# Shaping a minibinder for an Acidithiobacillus recombinase

The binder covers a surface of this Acidithiobacillus recombinase that has two parts: an extended, proline-rich N-terminal tail, and a mostly helical patch where histidines and basic side chains lie beside hydrophobic ones. The 92-residue minibinder starts with its strands against the tail and its two helices against the patch. All structures and binding outcomes here are computational predictions, and none has been measured.

Target sequence: MLPESAPEVPSPVVNTPARRRAAAEADRKHLTPLEVDRLLQAAKENPRTGIRDRCLIFLMFRHGLRVTEACAMRLDQVDLDSRILHVERLKGGLSTTQPLRAEELRMLKSWLQERSRWLRQWDRGKSRSGTVSLDRQALFLSTRGAALSRKTFWALLRRYGEEAGLSLPPHPHMLRHACGFALADQGADTRLIQDYLGHRNIQHTVRYTATNAQRFEKLWR

Starting binder: MSVYIWPRLEDEDGNKAIIQMALDENGELRAEVISENEELKKALEKNAQELADDIQSYIGSPLFQIFAEDVIDEFAEQLDLKVKIEKIEKKN

The two are predicted to dock like this:
Amino acid sequence: MLPESAPEVPSPVVNTPARRRAAAEADRKHLTPLEVDRLLQAAKENPRTGIRDRCLIFLMFRHGLRVTEACAMRLDQVDLDSRILHVERLKGGLSTTQPLRAEELRMLKSWLQERSRWLRQWDRGKSRSGTVSLDRQALFLSTRGAALSRKTFWALLRRYGEEAGLSLPPHPHMLRHACGFALADQGADTRLIQDYLGHRNIQHTVRYTATNAQRFEKLWR
Amino acid sequence: MSVYIWPRLEDEDGNKAIIQMALDENGELRAEVISENEELKKALEKNAQELADDIQSYIGSPLFQIFAEDVIDEFAEQLDLKVKIEKIEKKN
């Protein structure tokens, strides 16, 4: 019978051969900004979905999005005029409003133009069954008009990692971790990074102050 | 320093497992799979230590809890398992 909750006493050492991993191996579990740029270049080479994928990868990196959050993102979470992104966190995380910078805006505008072209093409393709439903509110669409699935994006990201020659095969969480590491490397305050990534710390963070976009205006250099 | 991590996993048939992780005497994060279902246990044992090694790469980060949770969630998703992380504890 399994324990119903975690024990207070640490478990015994497991019977797995002990082997000290090299420090460089341990430090390579996140992507660097240069590796993210190489992923963006690989995605750009995809003639079918590159505009979408490049925008998605960049947003995940710049805003520390989980793949579930990015794939569930709606059009109404993006305000290009006010230059803000409403980031909704899942699993009780801290939702925030975050600034969009010039490069993000350019990629979003490029994708939204392409996205509109996809929707017009599907609307003109009336030879399909009368039951086709397009997810017009999802920010990121699959080539079939539904919200882009996590599994599809994961497969694309792995392919882009191979095409980019990355030694570390990319996983979606690595974009979010790259965000955290890049901000730390730029000297950003740890608590500010934690709030930006949507981590709720009931003991240390006042919820109201964590949601204000103004707080994040100078986070990225 | 001590680290203790206790995710509970469940497959679609309701079979349960725990992958408890703790630092050993050499400071390396070690994983142990606990399950009454032998098939689920063997499936998880294939990658449990790799999971622990990935998590250990973040131990030095003040963002450790965030990164550990993300790695565990993704591990469970790839195996089509539900996960509840009962504890992530790091003490200096």
């Amino acid at each position: 019978m399994l324990p119903e909750s975690a024990p207070e006493v640490p478990s015994p050492v497991v019977n797995t051969p002990a082997r000290r991993r090299a420090a460089a191996e341990a430090d390579r579990k996140h992507l660097t900004p240069l590796e993210v740029d190489r992923l963006l270049q690989a995605a750009k080479e995809n003639p079918r979905t590159g505009i979408r994928d490049r925008c998605l990868i960049f947003l995940m990196f710049r805003h520390g999005l989980r793949v579930t959050e990015a794939c569930a993102m709606r059009l109404d979470q993006v305000d290009l005029d006010s230059r803000i992104l409403h980031v909704e966190r899942l699993k009780g995380g801290l939702s925030t409003t975050q600034p969009l910078r010039a490069e993000e805006l350019r990629m979003l505008k490029s994708w939204l133009q392409e996205r509109s072209r996809w929707l017009r093409q599907w609307d003109r393709g009336k030879s399909r069954s009368g039951t086709v439903s397009l997810d017009r509110q999802a920010l990121f669409l699959s080539t079939r008009g539904a919200a882009l699935s996590r599994k599809t994006f994961w497969a694309l990201l792995r392919r882009y990692g191979e095409e980019a020659g990355l030694s570390l095969p990319p996983h979606p969480h690595m974009l979010r971790h790259a965000c955290g590491f890049a901000l730390a490397d730029q000297g950003a305050d740890t608590r500010l990074i934690q709030d930006y990534l949507g981590h709720r710390n009931i003991q240390h963070t006042v919820r109201y102050t964590a949601t204000n976009a103004q707080r994040f205006e100078k986070l990225w250099r | 320093m001590s680290v203790y991590i206790w995710p509970r996993l469940e497959d679609e048939d309701g079979n349960k497992a725990i992958i408890q992780m703790a630092l050993d005497e050499n400071g390396e994060l070690r994983a142990e799979v606990i399950s009454e279902n032998e098939e689920l246990k063997k499936a998880l044992e294939k990658n449990a230590q790799e999971l622990a090694d990935d998590i250990q790469s973040y131990i030095g980060s003040p963002l450790f809890q965030i990164f550990a949770e993300d790695v565990i969630d993704e591990f469970a998703e790839q195996l089509d398992l539900k996960v509840k992380i009962e504890k992530i504890e790091k003490k200096n």

Every mutation is in the binder. Each mutant is compared with the parent sequence, the best design so far, which is replaced only when a mutant ranks better.

## What does Glu32 to Asp do?

The mutant ranks about level with the parent sequence. On strand 3, the shorter acid rests against target Val13 instead of Val14. Swapping one neighboring valine for another appears to matter little, and Glu32 stays.

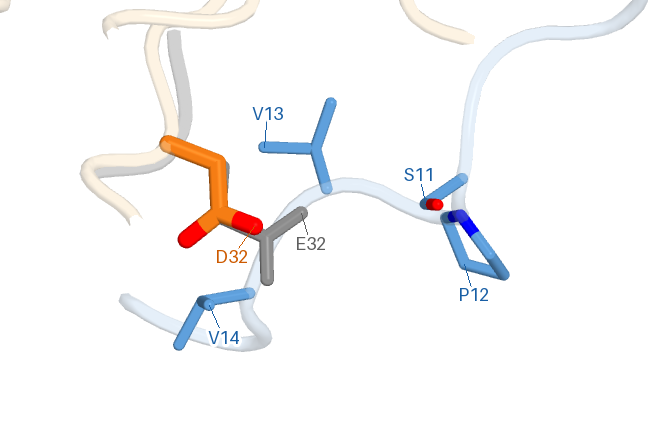
Glu32 to Asp near target Val13 and Val14, with the old side chain gray, the new one orange and target residues blue. The close-ups each come from a single predicted structure, whose polar contacts are dashed; the description keeps to bonds found in a majority of the models.

## How do Leu63 to Val and Ile66 to Val fare?

The pair ranks worse. In the loop before helix 2, Val63 keeps target Ile193 but no longer reaches Gly180. Val66, in the helix, still meets target Gln194, Leu197 and His199. Further along, binder Glu74 loses contact with target Trp154 and His173. Smaller side chains may seat the helix differently, though neither mutation can be blamed alone.

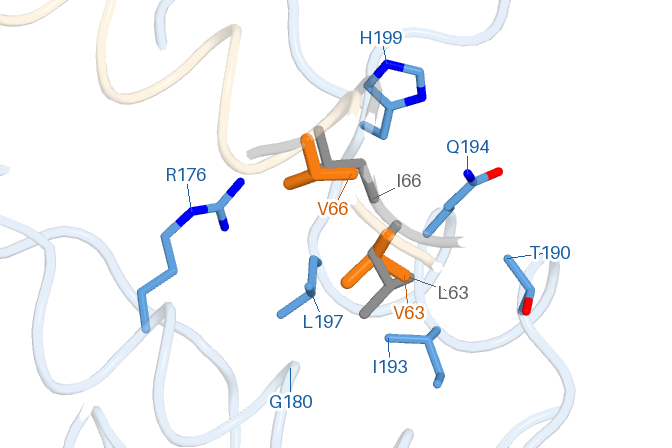
Leu63 to Val and Ile66 to Val beside target Gly180, Ile193, Gln194, Leu197 and His199.

## What comes of Asp54 to Glu?

This mutant ranks better and becomes the parent sequence. Asp54, on helix 1, forms a salt bridge with target Lys29. Glutamate gives up that bridge but still lies against the lysine, and it hydrogen bonds to target His173. The extra methylene probably lets one side chain span both residues. Binder Gln78 also gains a hydrogen bond to target Trp154.

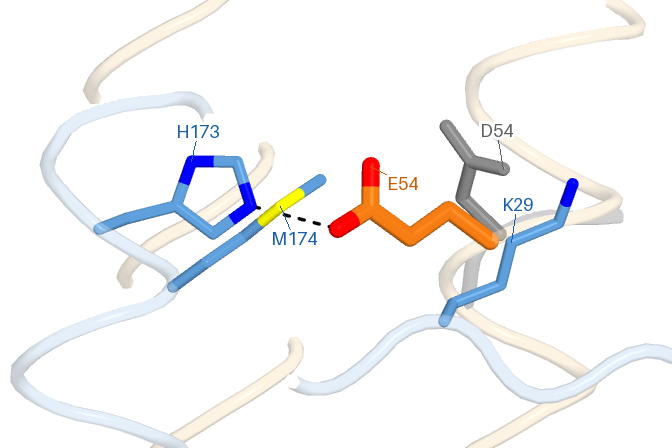
Asp54 to Glu with target Lys29, His173 and Met174.

## What about Glu36 to Asp and Glu54 to Ile?

Together they rank worse. Asp36, in a loop, keeps the hydrogen bond to the backbone of target Met1 but loses the packing there. Ile54 only grazes target Lys29, and its hydrocarbon side chain cannot hydrogen bond to His173. That lost polar link is a plausible cause.

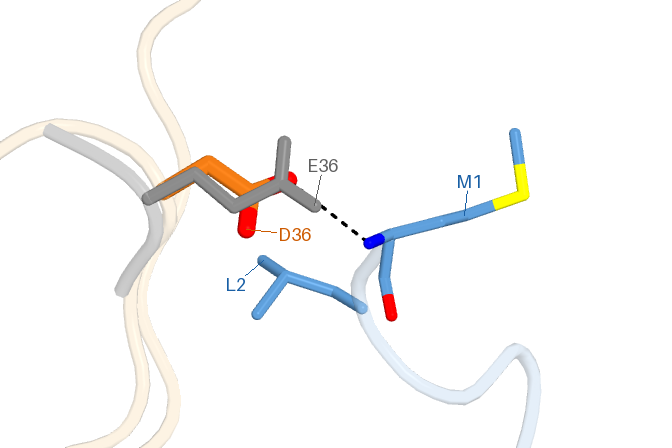
Glu36 to Asp beside target Met1 and Leu2.

## How do Arg8 to Lys, Glu25 to Met, Glu54 to Asp and Leu63 to Ile fare?

The combination ranks far worse. On strand 1, Lys8 lacks arginine's hydrogen bonds to the backbone of target Pro3 and Glu4. Asp54 trades target His173 for the earlier Lys29 salt bridge. Ile63 keeps leucine's partners, and position 25 has no stable contact either way, so positions 8 and 54 are the likelier causes.

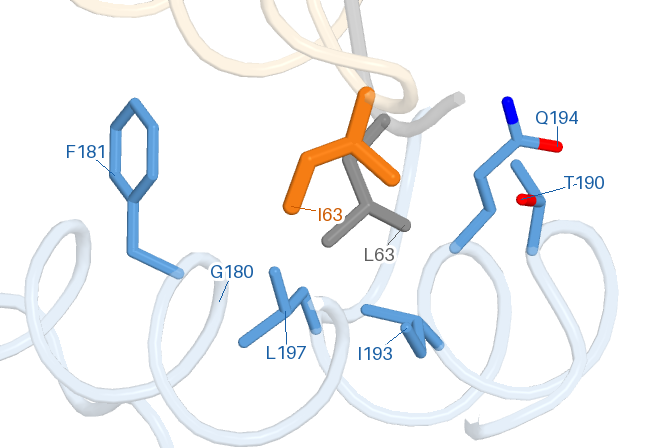
Leu63 to Ile among target Gly180, Phe181, Thr190 and Ile193.

## What follows from Glu25 to Leu, Glu54 to Asp, Phe67 to Met and Glu74 to Asp?

This mutant also ranks much worse. On helix 2, Asp74 keeps a hydrogen bond to target His173 but loses its backbone and the packing on Trp154. Met67 retains target His177 and Phe181 but not Gly180. Asp54 again misses His173, and Leu25 has no lasting partner. Shortening both acids around one histidine probably loosens that region.

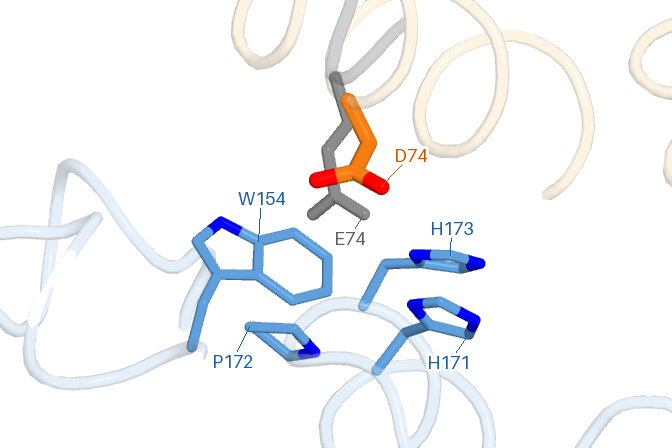
Glu74 to Asp with target Trp154, His171, Pro172 and His173.

## What do Tyr4 to Ile, Glu28 to Lys, Glu36 to His and Glu69 to Asp do?

They rank far below the parent sequence, and the binder shifts position. Tyr4, on strand 1, lies against target Pro7 and Pro10, Glu36 bonds to target Met1, and Glu69 to target His199. None of the replacements, including Lys28, holds a stable contact. Binder Trp6 also loses much of the tail, suggesting that the sheet's grip has loosened.

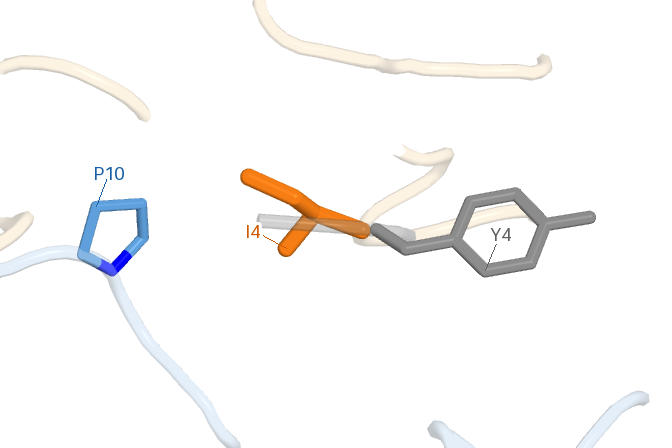
Tyr4 to Ile near target Pro10, with the old binder overlaid on the new pose.

## What about Ala17 to Asp, Arg30 to Glu, Glu32 to Asn and Glu69 to Leu?

The ranking is much worse, again with a shifted binder. Glu30 loses arginine's packing on target Val13, and Leu69 cannot keep the hydrogen bond to target His199. Asp17 and Asn32 find no partners. The added negative charge on the sheet may disturb the tail, since binder Tyr4 also leaves target Pro7, but the cause is uncertain.

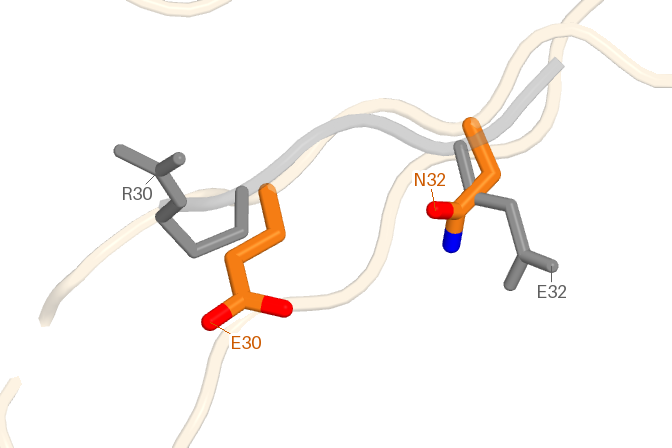
Arg30 to Glu and Glu32 to Asn, with the old binder overlaid on the new pose and no target residue near enough to draw.

## How do Tyr4 to Phe, Asp24 to Glu, Gln65 to Glu and Asp73 to Glu fare?

The ranking hardly moves, and the parent sequence stays. Phe4 lies against target Pro7 and Val9, suggesting that a ring can serve here without the hydroxyl. On helix 2, Glu65 only brushes target His199, and Glu73 loses the salt bridge to target Lys91. Position 24 has no stable contact. These losses seem tolerable in this combination.

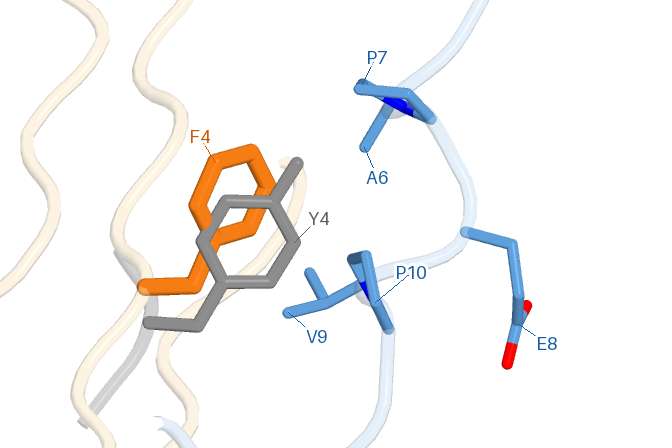
Tyr4 to Phe along target Ala6 to Pro10.

## What comes of Ile34 to Tyr and Glu54 to Gln?

The pair ranks far worse, and the binding pose moves. Gln54 still hydrogen bonds to target His173 but, now uncharged, leaves Lys29. On strand 3, bulky Tyr34 scarcely meets target Leu2, and binder Tyr4 loses its packing on the tail's prolines. Either mutation could be responsible; the His173 bond alone does not preserve the ranking.

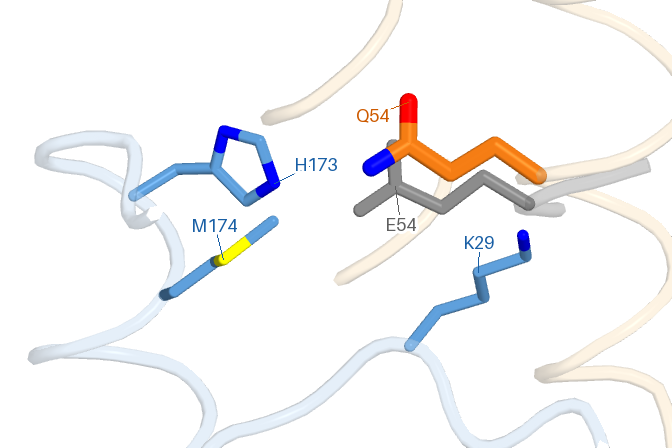
Glu54 to Gln with target Lys29, His173 and Met174.

## What do Gln20 to Glu and Glu77 to Leu do?

This mutant ranks better, and both mutations enter the parent sequence. Late in helix 2, Leu77 replaces a salt bridge to target Arg150 with packing and a backbone hydrogen bond, while binder Asp80 takes over the charge pairing. Arginine's long aliphatic stem can accommodate a leucine as its tip meets an acid, which may explain the gain. Position 20 only skims the tail before and after, but its contribution cannot be separated.

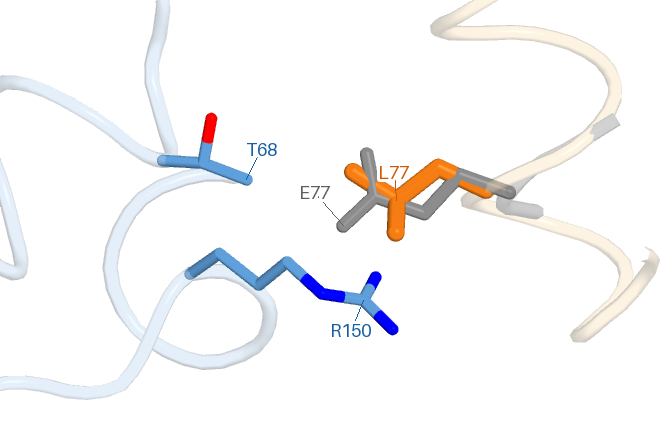
Glu77 to Leu beside target Thr68 and Arg150.

## What about Trp6 to Glu, Phe67 to Ile, Glu74 to Asp and Leu77 to Asp?

They rank much worse, with the binder displaced. Trp6 spreads its ring over target Pro3, Ser5, Ala6 and Pro7, none of which Glu6 holds. Ile67 loses target Gly180, Asp74 loses target Trp154 and Pro172, and Asp77 hardly reaches target Arg150. Stripping packing from both parts of the interface is probably too much to absorb.

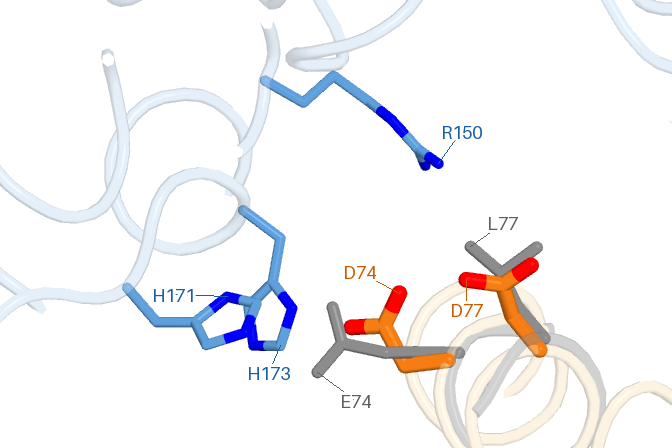
Glu74 to Asp and Leu77 to Asp near target Arg150, His171 and His173, with the old binder overlaid on the new pose.

## How do Pro7 to Ala, Ile34 to Leu, Glu36 to Asp and Lys46 to Glu fare?

The mutant ranks better, and all four are carried forward. The contacts offer little explanation. Binder positions 7 and 46 have no stable partners, Leu34 touches target Leu2 more lightly, and Asp36 keeps only the hydrogen bond to target Met1, although binder Ile66 gains packing on target Leu197. Removing a proline from strand 1 might favor the sheet. Asp36 is evidently tolerated here, which points to Ile54 in their earlier pairing.

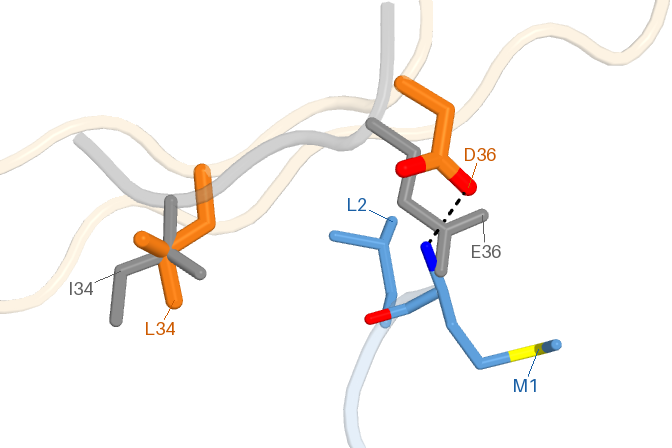
Glu36 to Asp and Ile34 to Leu beside target Met1 and Leu2.

## What follows from Asp24 to Phe and Phe67 to Tyr?

The two rank about the same as the parent sequence and are not kept. Phe24, on strand 2, settles against target Val14 and Asn15. Tyr67 keeps target His177 and Phe181 and adds a hydrogen bond to the Phe181 backbone, while binder Leu63 trades target Gly180 for Gln194. Extra contacts do not necessarily improve predicted binding.

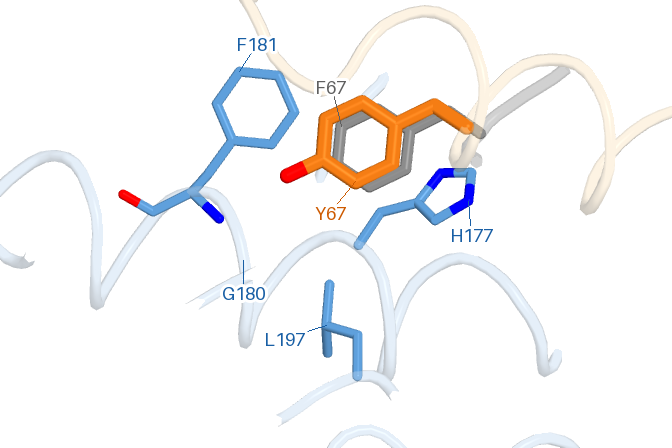
Phe67 to Tyr among target His177, Gly180, Phe181 and Leu197.

## What do Tyr4 to Ile, Glu20 to Pro, Glu54 to Lys and Lys87 to Gly do?

They rank far worse and shift the binder. Lys54 loses target His173 and puts a positive charge near target Lys29. Ile4 and, on strand 4, Gly87 both let go of the tail around target Pro7. Pro20 has no stable contact and may distort strand 2. Any of these could contribute.

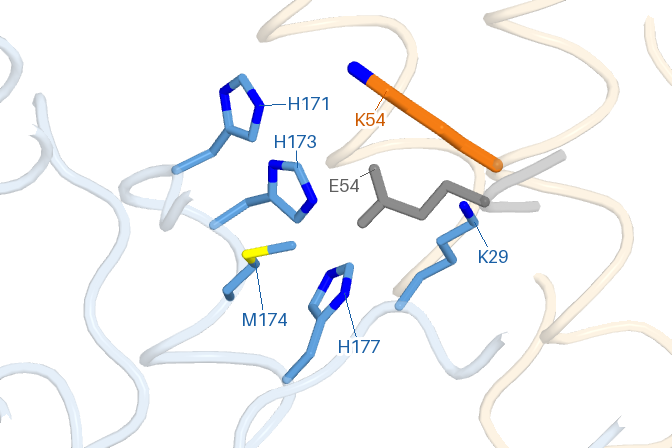
Glu54 to Lys near target Lys29, His171, His173 and His177.

## What about Glu20 to Gly and Leu23 to Met?

The ranking is essentially unchanged, so the parent sequence remains. Both strand 2 positions are marginal: Gly20 brushes target Val13 instead of Pro7, and Met23 loses leucine's faint touch on Val13. Neither side chain appears to carry much of the interface.

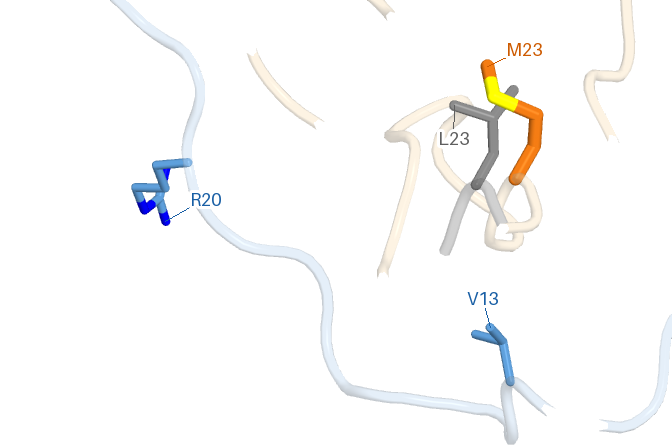
Leu23 to Met near target Val13 and Arg20.

## How do Leu23 to Ala, Leu77 to Glu, Gln78 to Asp and Asp80 to Gln fare?

This set ranks worse. Glu77 hydrogen bonds to target Thr68 but gives up leucine's packing there and on Arg150. Asp78 pairs with target Arg150 at the expense of Trp154, while Gln80 loses the salt bridges to target Arg150 and Lys151. Ala23 loses only a faint contact. The new polar links apparently do not repay the losses.

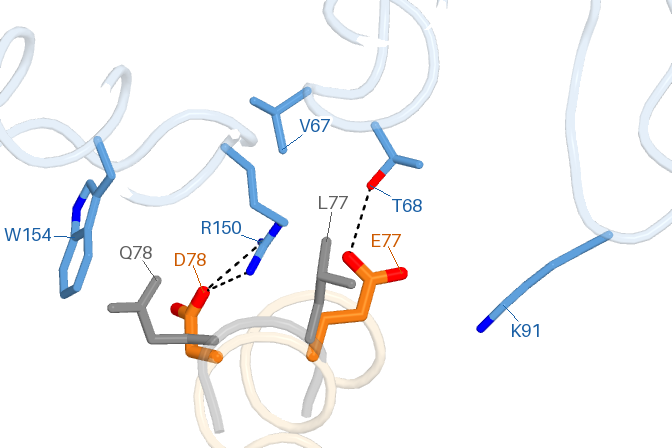
Leu77 to Glu and Gln78 to Asp with target Thr68, Arg150 and Trp154.

## What comes of Ser2 to Lys, Ser57 to Lys, Glu74 to Asp and Glu86 to Leu?

The mutant ranks much worse, and the binder moves. Asp74 once more falls short of target Trp154 and Pro172. Leu86 loses glutamate's hydrogen bond to the backbone of target Ala6, and Lys2 loses serine's light touch on the tail. Lys57 still meets target Lys29, bringing like charges together. The blame cannot be assigned to one mutation.

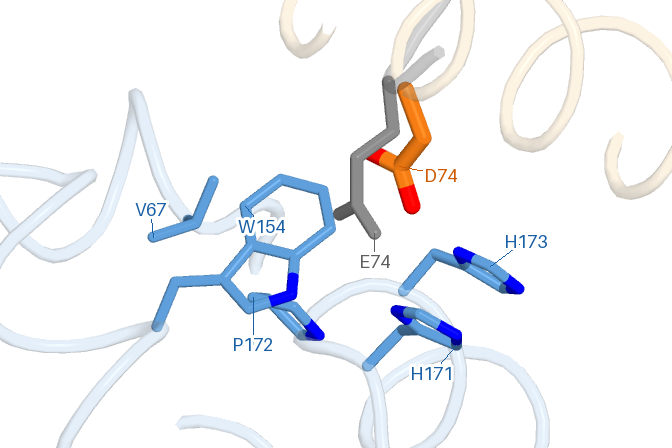
Glu74 to Asp with target Val67, Trp154, Pro172 and His173.

## What does this target want from a binder?

The best design ranks far better than the start and has a confidently predicted interface. It carries Pro7 to Ala, Gln20 to Glu, Ile34 to Leu, Glu36 to Asp, Lys46 to Glu, Asp54 to Glu and Glu77 to Leu.

Final binder: MSVYIWARLEDEDGNKAIIEMALDENGELRAEVLSDNEELKKALEENAQELADEIQSYIGSPLFQIFAEDVIDEFALQLDLKVKIEKIEKKN

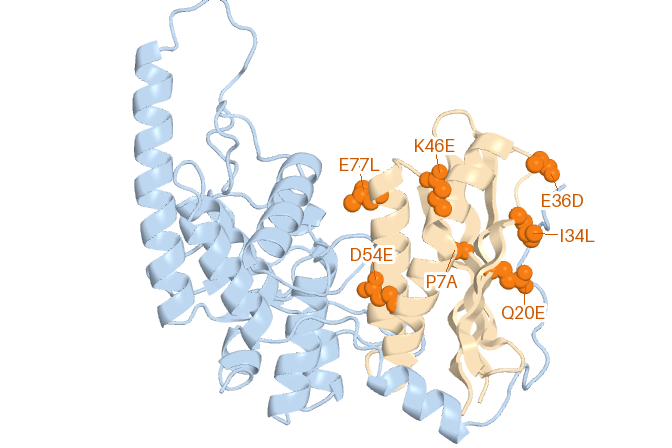
The final complex, with the target pale blue, the binder pale orange and side chains that differ from the start as orange spheres.

Around target His173, the predictions favor long acids at binder positions 54 and 74. Only Glu54 is supported by a single mutation; Asp74 always ranks far worse, but always alongside other changes. At target Arg150, they favor hydrophobic Leu77 with acidic Asp80 nearby. Binder Leu63, Ile66 and an aromatic residue at 67 cover the patch around target Phe181, Ile193 and Leu197. Binder Tyr58 and Asp70, never varied, hydrogen bond to target His177, and Asp70 also pairs with target Arg66 and Arg176.

Along the tail, the predictions favor aromatic rings at binder positions 4 and 6, with Arg8, Glu86 and Lys87 bonding to the target's backbone. They argue against removing those rings, shortening the acids at 54 and 74, shrinking positions 63 and 66 together, or placing lysine beside target Lys29.